Side-chain edits at the interface of a minibinder with Escherichia coli Uvp1

Target, the resolvase/invertase-type recombinase catalytic domain of protein Uvp1: MIIGYARKSTHLQDVTHQVDELTKAGCEQIYHEQISRGGSKRAKNGAPELENCLKALREGDTLVVWALDRLGGSLSQVITLLDDLKKRGITFIAIKDRIDTSAPVIGEIYTHLMAIFSNFERNRNIERTRSGLAAARARG

Starting design, a minibinder of 74 residues: SLERISEAAQELLEASPEERYEKARKLSEAMIEFIEERARESGSSGYSRAEIESYKEAARNMSYFMVRELNAEQ

Predicted starting complex, target first:
Amino acid sequence: MIIGYARKSTHLQDVTHQVDELTKAGCEQIYHEQISRGGSKRAKNGAPELENCLKALREGDTLVVWALDRLGGSLSQVITLLDDLKKRGITFIAIKDRIDTSAPVIGEIYTHLMAIFSNFERNRNIERTRSGLAAARARG
Amino acid sequence: SLERISEAAQELLEASPEERYEKARKLSEAMIEFIEERARESGSSGYSRAEIESYKEAARNMSYFMVRELNAEQ
Repeated sequence: MIIGYARKSTHLQDVTHQVDELTKAGCEQIYHEQISRGGSKRAKNGAPELENCLKALREGDTLVVWALDRLGGSLSQVITLLDDLKKRGITFIAIKDRIDTSAPVIGEIYTHLMAIFSNFERNRNIERTRSGLAAARARG
Repeated sequence: SLERISEAAQELLEASPEERYEKARKLSEAMIEFIEERARESGSSGYSRAEIESYKEAARNMSYFMVRELNAEQ
């Protein structure tokens, strides 16, 4: 199944354009986040429609977004999400960014980058446990 | 090569804010070189010119996305 996810940003509010492009890409179901007022560049306590979207996805499905930045959240959160999709056998497409993890060359780069980022995040977590300083900053 | 991509990605993740754009360019270049190598290796059964340009665009977008998100975490 091909499932779309749409989210407006504080500077771009054309969800209609995203929905149109997701429909043209063959999305059979499209999840929308409702409002992003207040201008946060990170997901606020998660994105409930993104969570519903991820629960609906199954192995062999495809998740389509307009662009990577429509996922929201920190780089770490996006990488964790993308790594989970890969492990679950779910293809990821970002139309505007020309990203398609099923494409041979892009899939190789994508897989390799996920491994590098996962290792980097693991090392940061070890350092935070030893230091305690990183934990204080994370609460700040 | 993938090794150069690994080195450039690690350098970007470790970079100071002022170095990030330079490290992202290096990462983009490494990915583009890998794409060109795969295109040469595929020979006559290879990718169209449009596919290769699309892959290069994806590489640049991945790098710039990473810089934007790293900067936002400051």

The site centred on a hydrophobic helical face of the target, running from Val105 and Ile109 to Ile116, Phe117 and Phe120. The binder's first two helices lay along this face, while its third reached past target Asp97 and Arg98 to a patch around target Leu75. All structures and binding effects described here were computed, and would need to be confirmed by experiment. Each variant was made from, and compared with, the best design up to that point, called the parent sequence. Edits always refer to binder positions.

The first variant combined E69M and E73D, and its predicted affinity was essentially unchanged. In the binder's third helix, Met69 kept the glutamate's contact with target Leu75 and added target Ser74, while the shorter Asp73 lost a hydrogen bond to the Leu75 backbone. Gain and loss may have offset each other. The starting design remained the parent sequence.

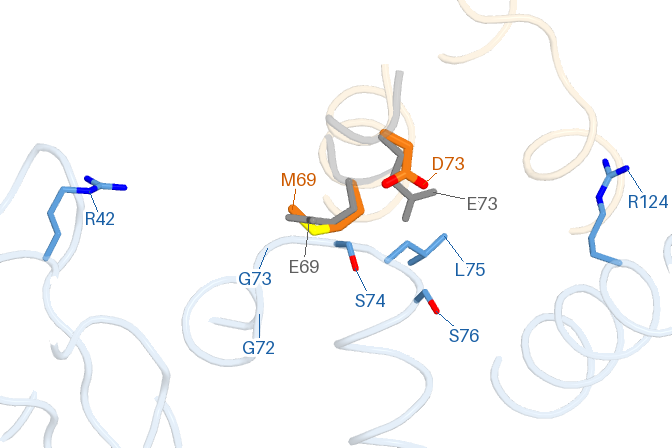
E69M and E73D near target Ser74 and Leu75, with old side chains in gray, new ones in orange and target residues in blue. The close-ups each come from a single predicted structure, whose polar contacts are dashed; the text follows the consensus of the predictions, so the two can differ.

Together, Q10Y, L13W, S54D and A72I were predicted to weaken binding. In the binder's first helix, Tyr10 pressed against target Ile116 and Phe120, which the glutamine had only grazed, and Trp13 extended the leucine's contacts to target Glu121 and Arg124. Binder Asp54 and Ile72 made little or no contact. Elsewhere, contacts from binder Ser6, Glu57 and Ala58 were lost, so the larger rings may have unsettled the overall fit. The edits were discarded.

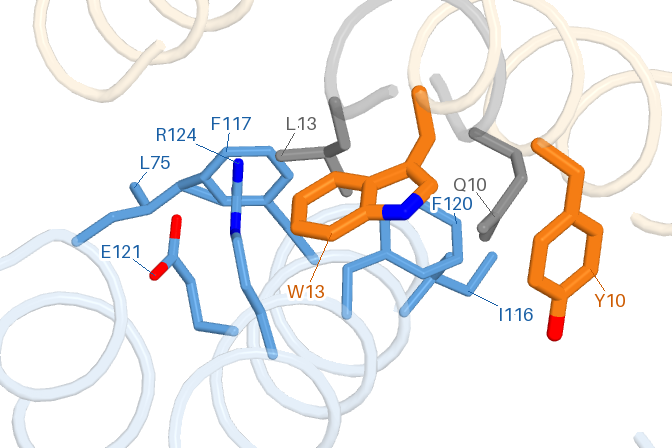
L13W and Q10Y with target Ile116, Phe117, Phe120, Glu121 and Arg124.

With S6Y alone, predicted affinity was lower. Binder Ser6, in the first helix, had hydrogen-bonded to target His112 and touched target Ile116. Tyrosine stayed against Ile116 but bonded to target Asn119 instead, suggesting that the long aromatic side chain fitted this spot poorly despite finding a partner. Serine was retained.

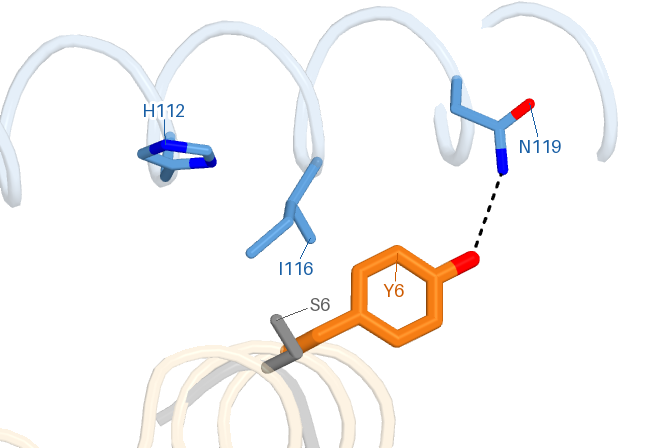
S6Y with target His112, Ile116 and Asn119.

S42A was neutral by the score and was not adopted. Neither serine nor alanine at this position in the second helix made lasting contact with the target, which probably explains why the hydroxyl was dispensable.

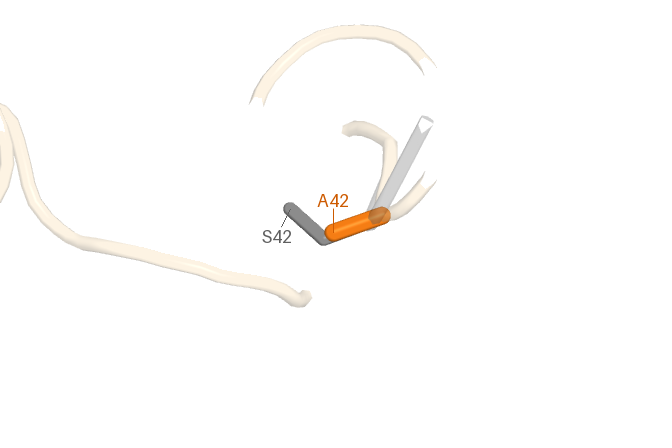
S42A, with no target residue near enough to be shown.

The edit S54W was expected to hurt binding. Binder Ser54, in the third helix, had only brushed target Arg98, whereas tryptophan lay against it and hydrogen-bonded to its backbone. One turn away, however, binder Ala58 lost contact with target Ile99. That loss had also occurred in neutral variants, so the contacts did not readily explain the result. The parent sequence was kept.

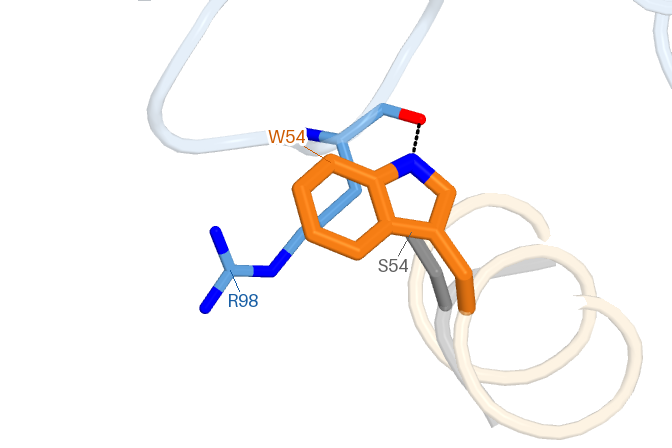
S54W beside target Arg98.

A variant carrying S6E, A9L, R20F and M31L had higher predicted affinity. In the binder's first helix, Ala9 had scarcely reached the target, whereas Leu9 rested against target Ile116 and Phe117. Binder Glu6 gave up the hydrogen bond to target His112 but still touched Ile116. In the second helix, binder Leu31 kept the methionine's contact with target Ile109, and position 20 stayed outside the interface. Better coverage of the hydrophobic face by Leu9 was a plausible cause, although no edit was tested alone. This variant became the parent sequence.

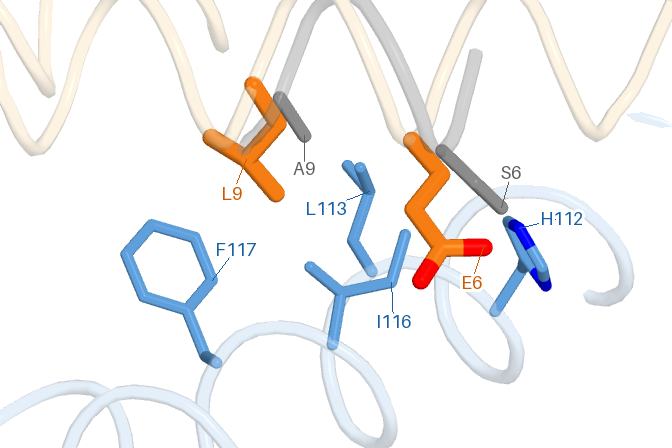
A9L and S6E with target His112, Leu113, Ile116 and Phe117.

L2K with E69Q was predicted to strengthen binding slightly. Binder Lys2 lay against target His112, as the leucine had. Binder Gln69 kept its contact with target Leu75 and added a hydrogen bond to the backbone of target Gly73. An amide can donate such a bond where a carboxylate cannot, which may account for the small gain, though the two edits were not separated. Both were carried forward.

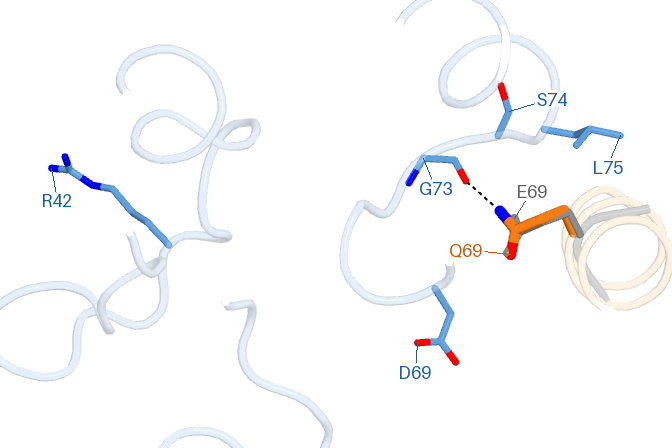
E69Q with target Gly73, Ser74 and Leu75.

The pair S45G and M66P was far inferior by the score, and the binder could no longer be placed reliably on the target. Binder Ser45 had occupied a loop away from the interface, while binder Met66 had touched target Leu75 from the third helix. Proline lacks the backbone amide hydrogen that a helix needs, so distortion of this helix was the likelier cause. Neither edit was kept.

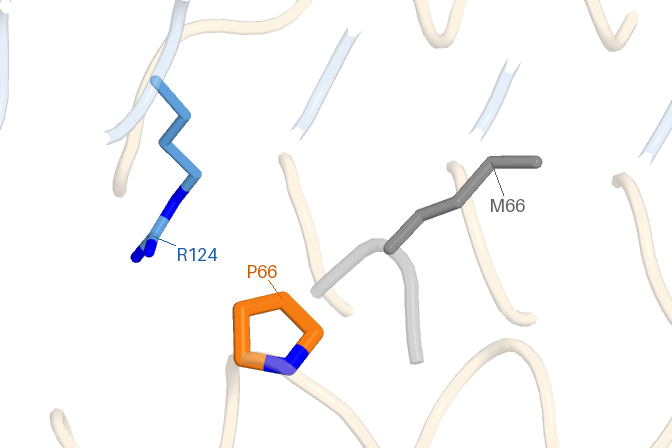
M66P near target Arg124, with the old binder superimposed on the new pose.

Predicted affinity was much lower with R38H, S54V, N61R and E73W, and the modelled binding mode was too uncertain to interpret. In the parent sequence, binder Arg38 had formed a salt bridge with target Glu108, while binder Asn61 and Glu73 had hydrogen-bonded to the target backbone at Asp97 and Leu75, respectively. Replacing these polar anchors all at once may have removed what held the binder in register, but the blame could not be apportioned. The variant was dropped.

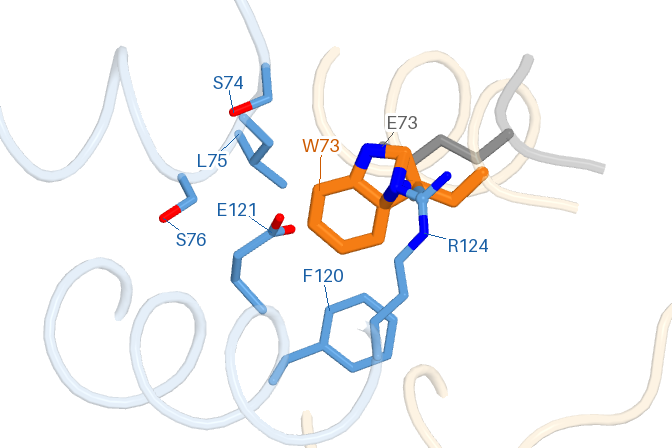
E73W near target Ser74, Leu75 and Ser76, with the old binder superimposed on the new pose.

I5S and E6I, both in the first helix, were predicted to weaken binding greatly. Binder Ile6 kept the glutamate's contact with target Ile116 and added target Phe120, but binder Lys2 came away from target His112. Position 5 only skimmed the target as either residue. Its isoleucine may have supported the binder's own fold, or the helix may have shifted toward Phe120; the contacts alone did not account for so large an effect. The parent sequence stood.

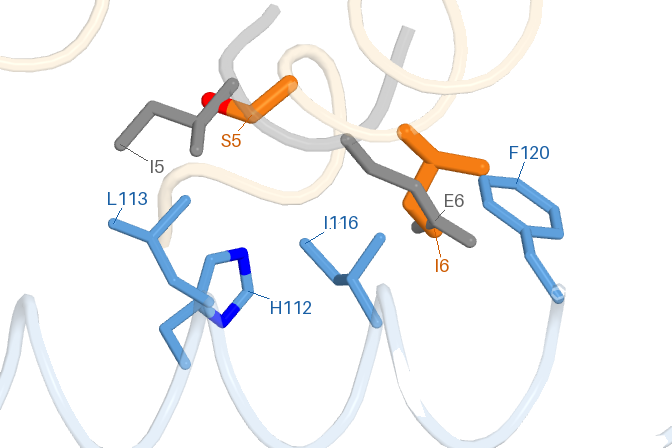
E6I and I5S with target His112, Leu113, Ile116 and Phe120.

Combining Q10M with L31Y gave a much lower predicted affinity. Binder Met10 engaged target Phe120 more closely than the glutamine had, and binder Tyr31 reached target Leu113 as well as the leucine's partner, Ile109. Added contact was therefore no guide to the outcome. A bulky ring with a polar hydroxyl may have suited this aliphatic part of the face badly, although Met10 could also have contributed. Both edits were set aside.

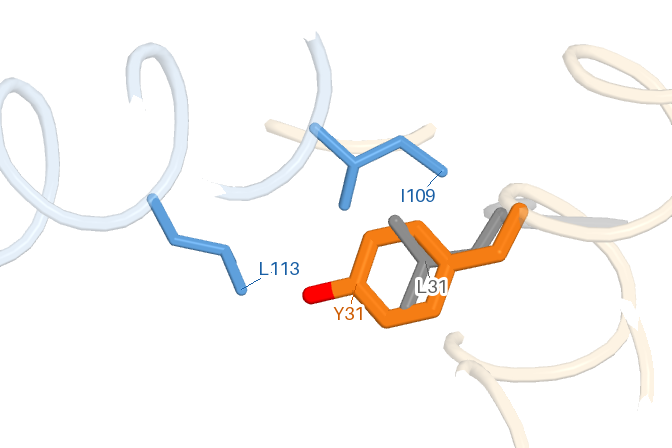
L31Y with target Ile109 and Leu113.

Y55M was slightly superior by the score. At this position in the third helix, methionine touched target Val105 and Ile106 just as tyrosine had. Nearby, binder Met62 gained contact with target Ile109, and binder Ile35 lost contact with Val105. The flexible side chain perhaps conformed a little better to these branched residues than the rigid ring did. The edit entered the parent sequence.

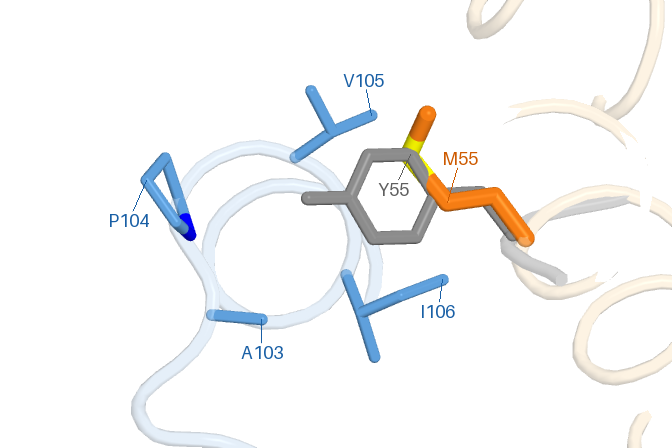
Y55M with target Ala103, Pro104, Val105 and Ile106.

F20R and G46A were expected neither to help nor to hurt. Neither position, in the second helix and the following loop, engaged the target before or after. Because F20R restored the original arginine, binder Phe20 had probably added little to the earlier gain. It nonetheless remained, as this variant was not adopted.

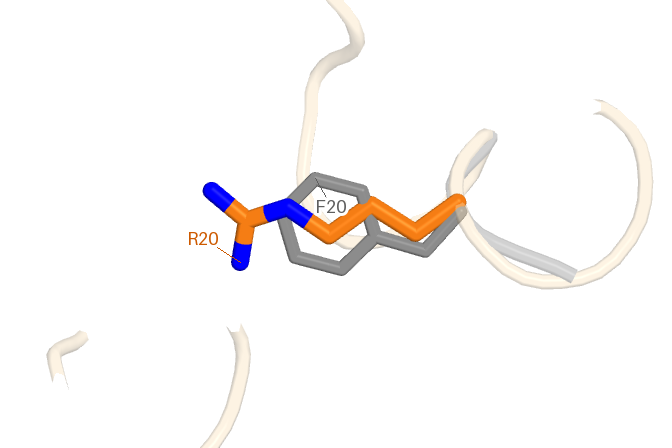
F20R, with no target residue within drawing distance.

The variant with L31E and N61A was inferior by the score. Binder Glu31 still met target Ile109, but now brought a carboxylate to a hydrophobic surface. Binder Ala61 stayed against target Asp97 without the asparagine's hydrogen bond, and binder Met62 lost contact with target Ile99 and Ile109. Burial of a charge, loss of the bond, or both could have been responsible. The edits were not retained.

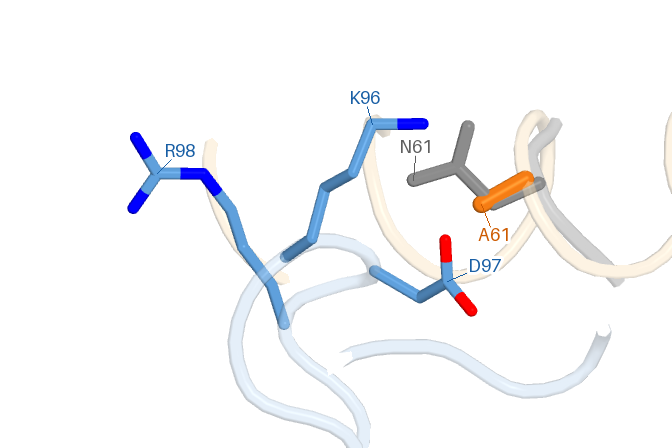
N61A with target Lys96, Asp97 and Arg98.

K2Y and E57Y left predicted affinity about level. In the current parent sequence, binder Lys2 formed a salt bridge with target Glu108; Tyr2 exchanged this for contact with target Ile116 while staying against target His112. In the third helix, binder Tyr57 touched target Arg98 as the glutamate had. Both positions appeared tolerant, and the parent sequence was unchanged.

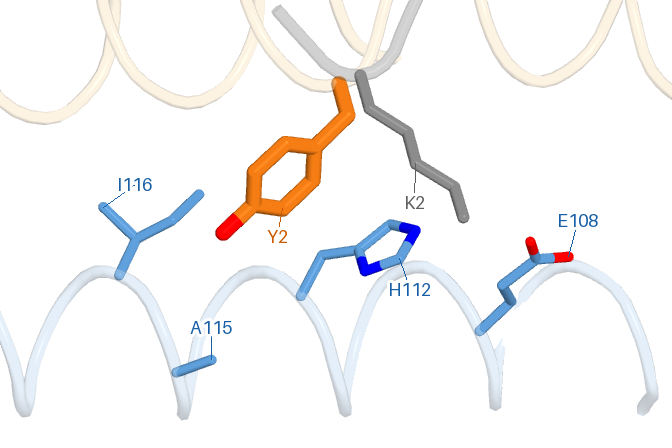
K2Y with target Glu108, His112, Ala115 and Ile116.

No clear change in binding was predicted for L9M with E73Q. Binder Met9 touched target Ile116 and Phe117, where the leucine in this parent sequence touched Ile116. Binder Gln73 preserved the hydrogen bond to the target Leu75 backbone, suggesting that this interaction did not require a charge. Neither edit was taken up.

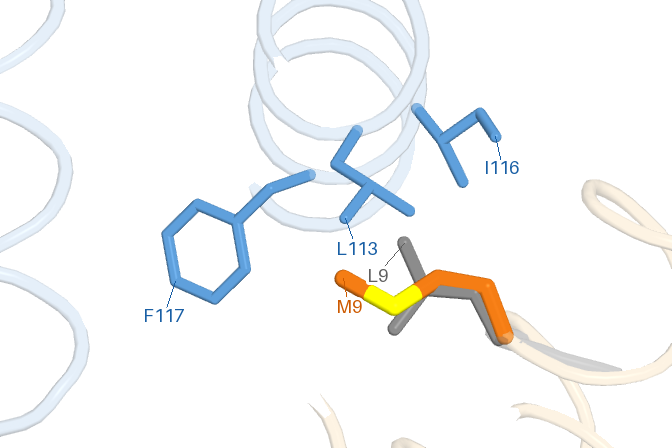
L9M with target Leu113, Ile116 and Phe117.

E14S was comparable to the parent sequence by the score. Binder Glu14, in the first helix, had lain against target Phe120, which the shorter serine hardly reached. That contact seemed to contribute little, and the glutamate was left in place.

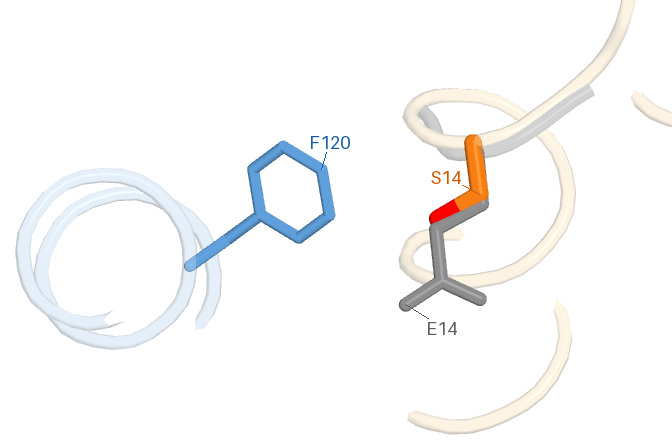
E14S beside target Phe120.

The best design overall carried L2K, S6E, A9L, R20F, M31L, Y55M and E69Q. Its predicted affinity was far higher than that of the starting design, and its interface was modelled with confidence.

Its sequence was: SKERIEEALQELLEASPEEFYEKARKLSEALIEFIEERARESGSSGYSRAEIESMKEAARNMSYFMVRQLNAEQ

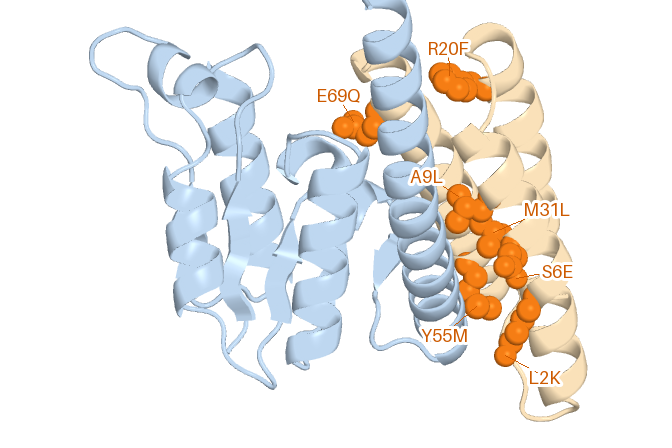
The whole final complex, with the target in pale blue, the binder in pale orange and side chains that differ from the start as orange spheres.

The predictions favored a binder that covered the target's hydrophobic face with side chains of moderate size: leucine or methionine at position 9 against target Ile116, leucine at 31 against target Ile109, and methionine at 55 against target Val105 and Ile106. Binder Leu13, Phe34, Met62 and Phe65 supplied much of the remaining nonpolar surface, although the last three were never edited. Around this core, the favored designs kept binder Arg38 paired with target Glu108 and offered hydrogen bonds to the target backbone from Asn61, Gln69 and a glutamate or glutamine at 73, though aspartate there was tolerated in one pair. Binder positions 2, 14, 20, 42, 46 and 57 accepted the substitutions tried.

The predictions disfavored tyrosine at binder position 6 and tryptophan at 54, each tested alone. Combined edits also argued, less specifically, against proline in the third helix, a charge or aromatic ring at 31, larger residues at 10 and 13, serine at 5 alongside isoleucine at 6, and removal of the polar anchors at 38 and 61. Across these variants, a close fit appeared to matter more to predicted binding than extra contact gained through bulk.